Mutating a minibinder against a Roadblock/LAMTOR2 domain

The target, a Roadblock/LAMTOR2 domain-containing protein from Ammoniphilus oxalaticus: MVLLDEPIASVAVSRSNGSGDMNLNLLASFKDEATKAMFKEAITSAKKGVSKFAQTMPDYDVMIKYKGGLPIHAIHLWLGEKNERSVLVYMTEDQEAFLTTSKATNQLRKVLLEEERN

The starting binder, 63 residues long: EEDFLFRYFSKEELKEIESVKEKTTKSGFKYIKVRFPDKSAALMFDNDEDLEYALELLRRLLQ

Folding the sequences together gives this model.
């Protein structure tokens, strides 16, 4: 899955209200380099795959914000179980699913489930 | 500022734009939908100023 080759200013995450929308009530906004790098790696290492998740509600909405007024990337996330793949879809691109690595799922689970416990 | 378009589109794609529309989702998120002969793409912004600047730029390409 492709992101801009630009520094990420923040990664904003919310619970999804459905495909084709972005929930503006944020669960978290991450600005630390380690968390931004984790999201970047999880997204950019994801490969095209077949998924039926586009027919279900996403778990999270993810906004990748760059510096300097550049367009953002808006992504729907279906978070997998431990050691499974997760599904990523651009908010407006229909039916093209990207599958994360299982390592990326485990990293995403650590960050996102911790945020929900707070 | 034209530089951000080449981060998303090739020169050939920019010449083939058929339409440009502003969209607003149910939650109020605004973006630009760009239509080509065989596909569409979206440019998304977290503020109205950058969105309006990009919209103006894209509409000039349609002239």
């Amino acid at each position: 899955m492709v992101l801009l080759d630009e520094p990420i200013a923040s990664v904003a995450v919310s619970r999804s209200n459905g495909s084709g929308d972005m929930n503006l009530n944020l669960l978290a906004s991450f600005k630390d380099e380690a968390t931004k790098a984790m999201f970047k790696e999880a997204i950019t290492s994801a490969k095209k795959g077949v998924s039926k998740f586009a027919q279900t509600m996403p778990d999270y909405d993810v906004m990748i914000k760059y510096k300097g007024g550049l367009p953002i990337h808006a992504i729907h996330l279906w978070l997998g179980e431990k050691n499974e793949r997760s599904v990523l879809v651009y908010m407006t691109e229909d039916q093209e699913a990207f599958l994360t690595t299982s390592k990326a799922t485990n990293q995403l689970r650590k960050v996102l489930l911790e945020e929900e416990r707070n | 500022e034209e530089d951000f378009l080449f981060r998303y589109f090739s020169k050939e794609e920019l010449k083939e734009i058929e339409s440009v529309k502003e969209k607003t989702t149910k939650s109020g998120f605004k973006y630009i939908k760009v239509r080509f002969p065989d596909k569409s793409a979206a440019l998304m912004f977290d503020n109205d100023e950058d969105l309006e600047y990009a919209l103006e730029l894209l509409r000039r390409l349609l002239q």

The target's site combined strand residues, including K65 and I72, with loops around E6, D21, P71 and M91. The binder's third strand paired with the target's backbone through M44 and I72, flanked by the binder's first helix and the loop joining its first two strands. All structures and effects on binding were computed, and none has been tested experimentally. Each mutant was made from, and compared with, the best binder so far, called the working design.

1. F45Y was predicted to leave binding about unchanged. Both rings packed against the target's P71 from the loop after the binder's third strand, and the hydroxyl added no contact. F45 stayed.

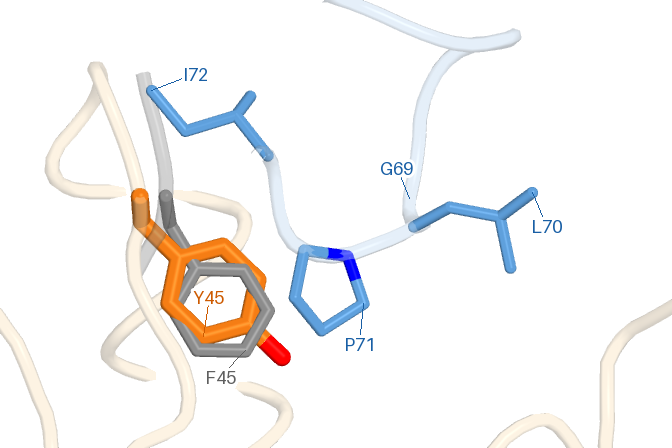
F45Y near the target's L70 and P71, with the old side chain gray, the new one orange and target residues blue. The close-ups each come from a single predicted structure, whose polar contacts are dashed; the text follows the consensus of the predictions, so the two can differ.

2. K26I+L43I+D46G was predicted to weaken binding greatly. No reliable complex emerged. Previously, binder K26 had grazed the target's D21, L43 had rested on its P71, and D46 had formed a salt bridge with its K65. The damage could not be assigned to one mutation.

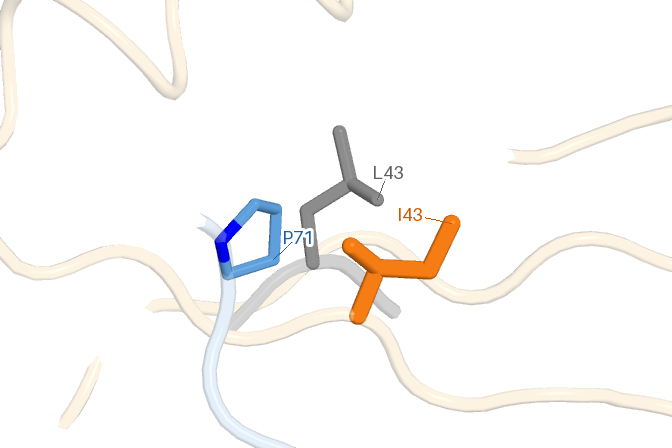
L43I beside the target's P71.

3. F29I was expected to enhance affinity, and it entered the working design. In the second strand, phenylalanine had touched the target's M22, I72 and M91, whereas isoleucine lay against M22 and L24. Binder Y31 and M44 lost some packing, but M44 reached the target's M22, F45 its L70, and S40 gained a backbone hydrogen bond to its D94. The smaller, strand-favoring side chain may have let the binder settle differently.

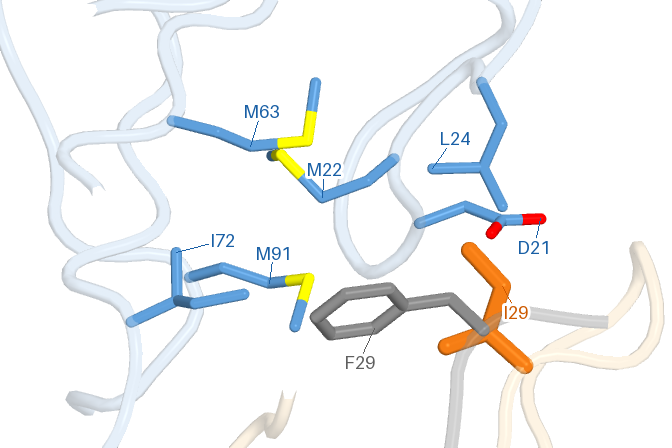
F29I among the target's M22, L24, I72 and M91.

4. K23R+D46E came out about level by the score and was not kept. Neither side chain at binder position 23 held a steady contact. E46 preserved the salt bridge to the target's K65 and added packing on K65 and I72, with no evident benefit.

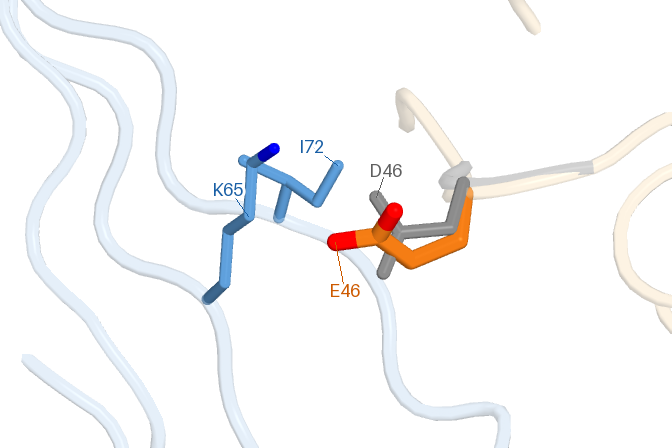
D46E near the target's K65 and I72.

5. S27P was expected to reduce affinity sharply. This mutant could not be placed on the target with confidence. The binder's loop serine had hydrogen-bonded to the target's D21 through both side chain and backbone. Proline lacks the hydroxyl and the backbone NH and constrains a turn, so it probably dismantled this anchor.

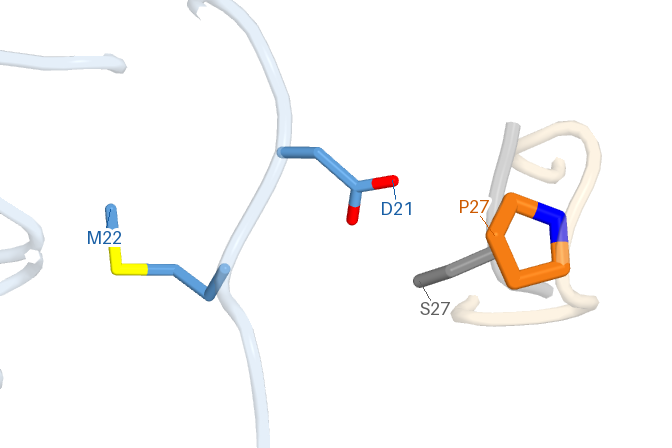
S27P laid onto the earlier design's pose, beside the target's D21 and M22.

6. A41L made little difference to predicted binding and was set aside. Like alanine, leucine at this third-strand position only brushed the target's T92. Binder R7 and F45 lost packing on the target's E6 and L70, respectively, at no apparent cost.

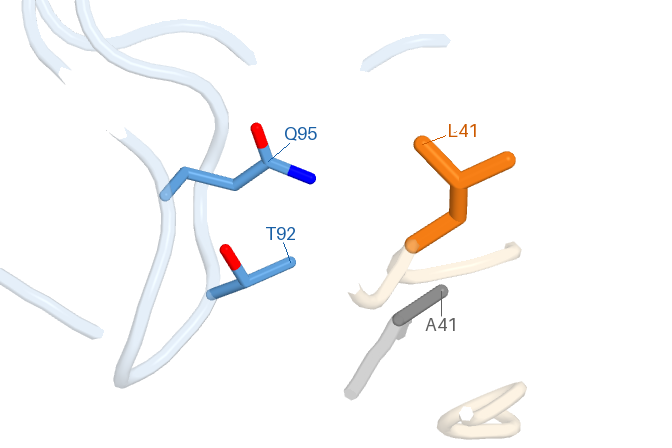
A41L near the target's T92 and Q95.

7. Y8R+L43F+L51A was inferior by the score. In the first helix, Y8 had covered the target's L4, P71 and H73, but arginine retained only L4. Binder F43 packed more closely on the target's P71, while position 51 remained away from the interface. Lost nonpolar cover at position 8 was one possible cause, and poorer packing within the binder from L51A another.

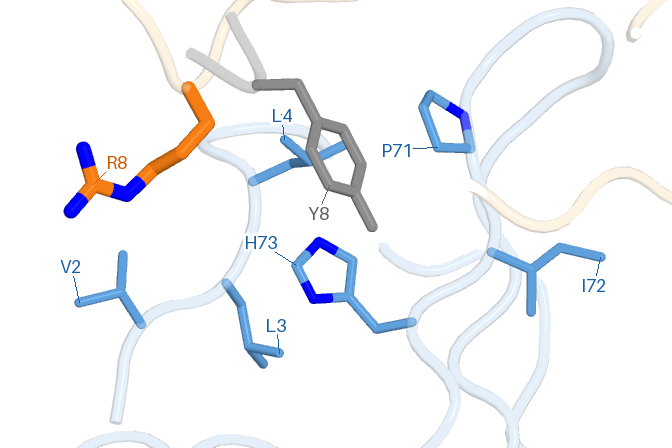
Y8R near the target's L4, P71 and H73.

8. The T25N+D50H mutant was predicted to bind far more weakly. The modeling gave no dependable pose. In the first strand, T25 had packed and hydrogen-bonded against the target's D21, while D50 in the third helix had touched its G69. Either contact could have been disturbed.

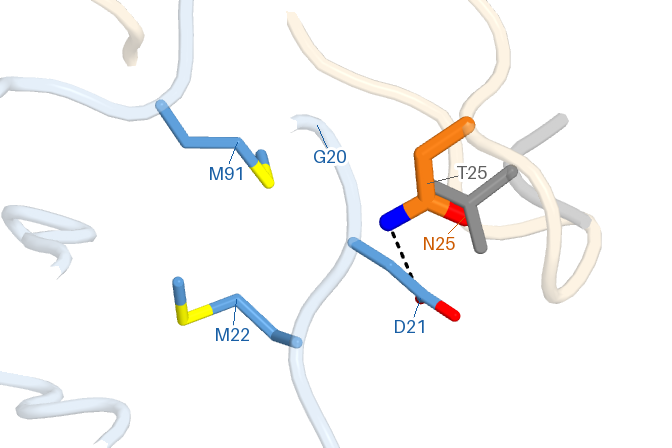
T25N near the target's G20, D21 and M22.

9. With A41L+D46E, expected affinity hardly moved, and the working design stood. Binder L41 again just grazed the target's T92. This time E46 lost the salt bridge to the target's K65, suggesting that this ion pair contributed little.

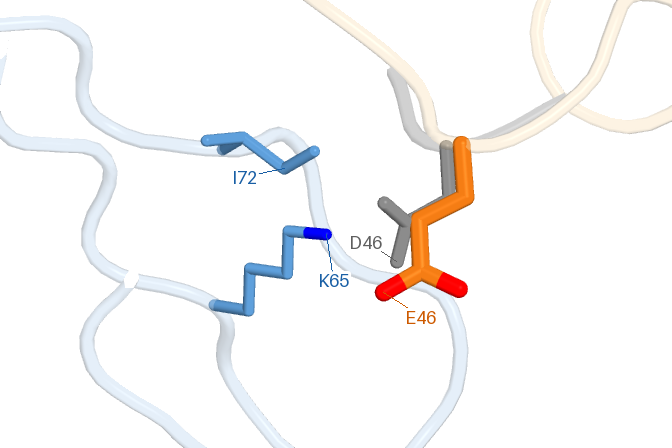
D46E beside the target's K65 and I72.

10. D3E had no appreciable effect on predicted binding and was not adopted. Neither acidic side chain made lasting contact with the target from the start of the first helix.

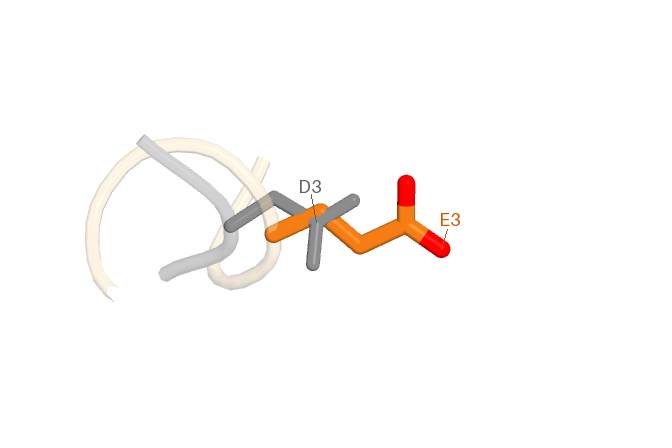
D3E, with no target residue close enough to be drawn.

11. F4Y+Y8I+D50H was predicted to strengthen binding greatly, and all three mutations were carried forward. Binder F4 had packed on the target's L70 and P71; tyrosine lay on G69 and L70 and hydrogen-bonded to the G69 backbone, plausibly a well-suited partner for its hydroxyl. Binder I8 gave up the target's H73 but, unlike arginine earlier, kept P71 as well as L4. H50 still touched the target's G69, and binder R35 gained a salt bridge to its D94. No mutation could be credited alone, but tolerance of H50 here pointed to T25N as the likelier problem in mutant 8.

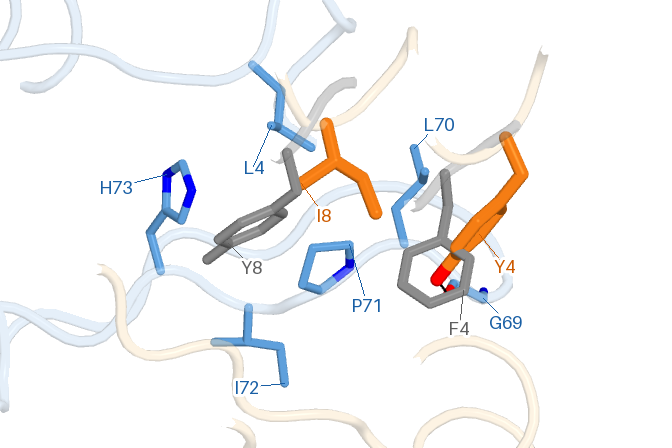
F4Y and Y8I near the target's L4, G69, L70 and P71.

12. R7N+S27N+S40Q was far inferior by the score. Binder R7 had formed a salt bridge with the target's E6 and packed on L70; the short, neutral asparagine barely reached either. N27 kept the hydrogen bonds to the target's D21, while Q40 traded a backbone hydrogen bond to its Q95 for packing on T92 and D94. The changes at binder positions 7 and 40 were thus the more visible suspects.

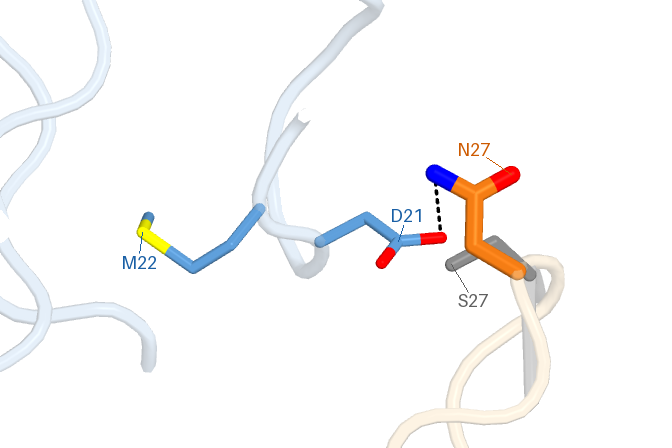
S27N beside the target's D21 and M22.

13. A large drop in affinity was predicted for R7F+S27K+H50L. Binder F7 packed on the target's E6 and L70 but offered no charge to pair with E6. K27 touched the target's D21 without serine's hydrogen bonds, and L50 stayed against its G69. Losing polar anchors at two places probably mattered.

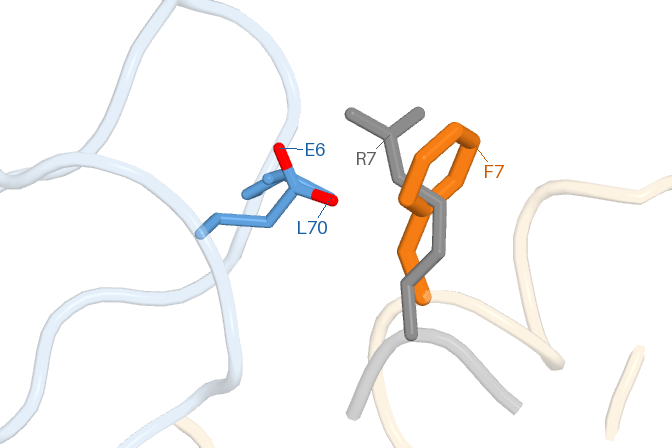
R7F beside the target's E6 and L70.

14. The K33F+D46E mutant was predicted to bind more tightly and became the working design. In the second strand, K33 had scarcely touched the target's E93, whereas phenylalanine packed against it, perhaps along the nonpolar part of the glutamate. Binder S40 and A42 gained a hydrogen bond and packing, respectively, with the target's T92. E46 only skimmed the target's K65 and I72. Since D46E had appeared in two neutral mutants, K33F was the likelier contributor, though it was not tried alone.

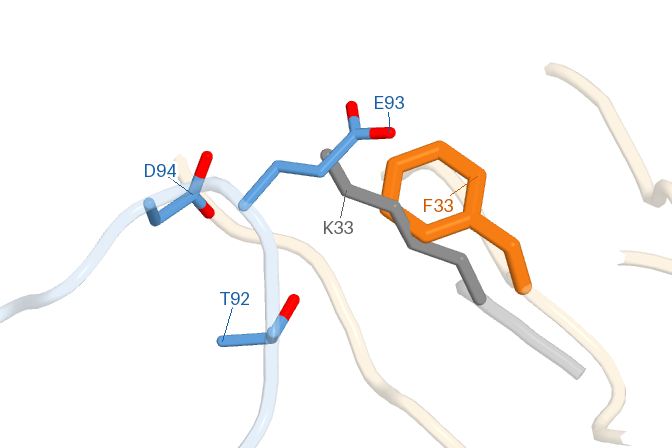
K33F near the target's T92, E93 and D94.

15. F33S+A41V was expected to reduce affinity. Serine gave up the ring's packing on the target's E93, while valine reached its Y90. Binder S40 lost hydrogen bonds to the target's T92 and D94, and A42 lost packing on T92. New contacts, including a salt bridge from binder R35 to the target's E96, apparently did not compensate.

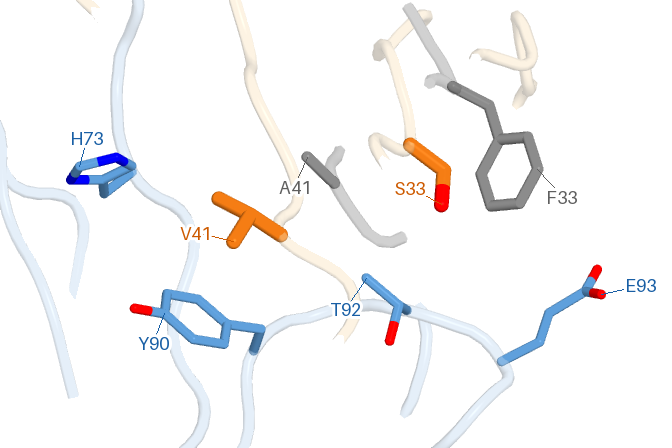
F33S and A41V near the target's Y90, T92 and E93.

16. R7Y+F33Y+E46P was predicted to weaken binding. Binder Y33 preserved the packing on the target's E93, and P46 touched its G69 rather than K65 and I72. Y7 kept contact with the target's E6 and L70 but lost the salt bridge, a recurring suspect, although proline might also have strained the binder's loop.

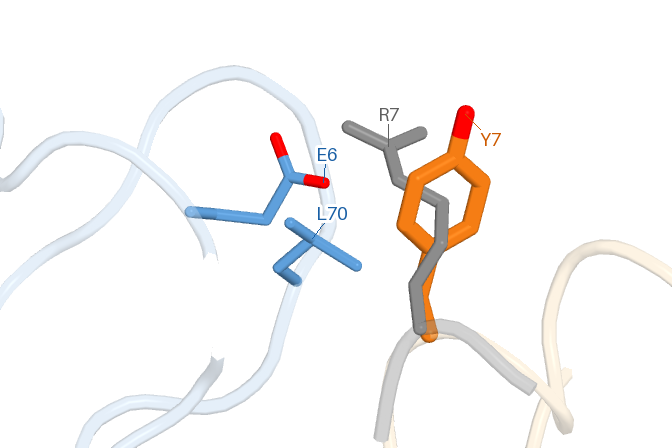
R7Y beside the target's E6 and L70.

17. For R7W+F33K+F45M, predicted binding was much weaker. Tryptophan likewise replaced the salt bridge to the target's E6 with packing alone. Binder M45 kept the target's P71 but not L70. Restored K33 formed salt bridges with the target's E93 and D94, yet the contacts from binder S40 and A42 to its T92 disappeared. New ion pairs were evidently not enough to rescue this combination.

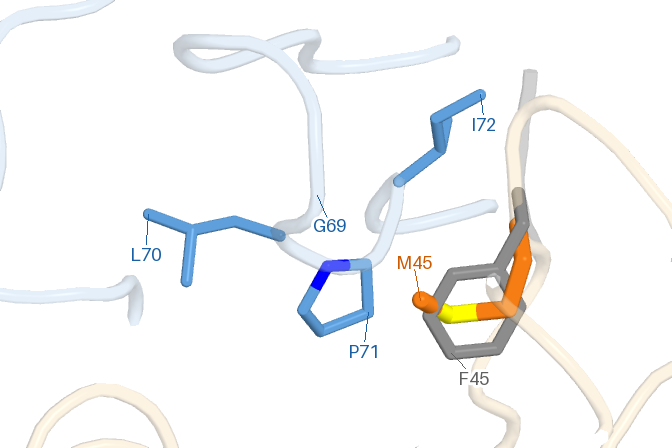
F45M near the target's L70 and P71.

18. F45L+E46R was expected to reduce affinity substantially. Like methionine, binder L45 held the target's P71 but not L70. R46 hydrogen-bonded to the target's G68 backbone, and binder Y31 and M44 lost packing on its M91. Removing the ring, or placing a positive charge near the target's K65, may have shifted the binder.

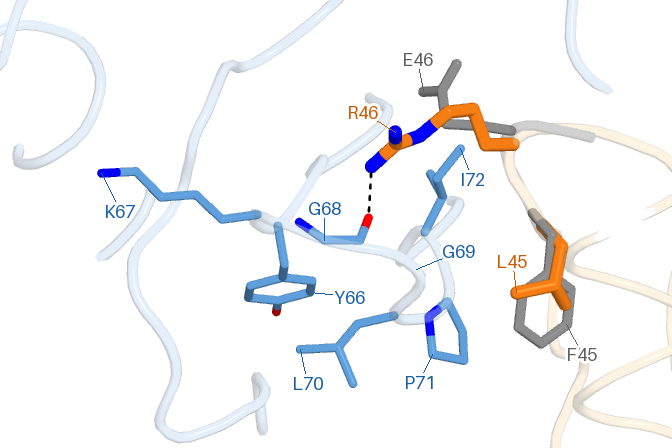
F45L and E46R near the target's G68, L70 and P71.

The best design overall was mutant 14, carrying F4Y+Y8I+F29I+K33F+D46E+D50H. It had a confidently modeled interface and was predicted to bind far more tightly than the starting binder.

Its sequence: EEDYLFRIFSKEELKEIESVKEKTTKSGIKYIFVRFPDKSAALMFENDEHLEYALELLRRLLQ

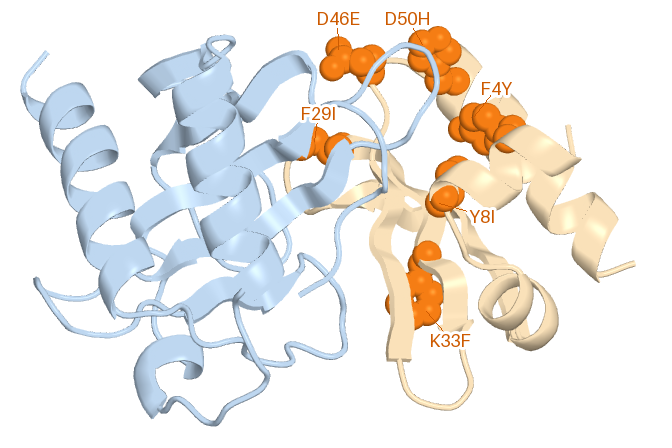
The final complex, with the target pale blue, the binder pale orange and side chains that differ from the start as orange spheres.

The predictions favored a binder that paired its M44 backbone with the target's I72 and covered the target's G69–P71 loop. That cover came from Y4, whose hydroxyl could reach the backbone, nonpolar I8 and L43, an aromatic ring at 45, and H50. Isoleucine at binder position 29 suited the target's M22 and L24 better than phenylalanine did. The best design also laid F33 against the target's E93, with small S40 and A42 beside its T92. Polar anchors completed the interface: binder T25 and S27 at the target's D21, R7 at its E6, R35 at its D94 and, in the final model, K23 at its E93.

The clearest thing to avoid was proline at binder position 27. The predictions also disfavored replacing R7, T25 or the ring at 45, and putting glycine, proline or arginine at 46, though these warnings came from combined mutations. D3E and A41L offered no predicted gain, and a salt bridge to the target's K65 appeared dispensable.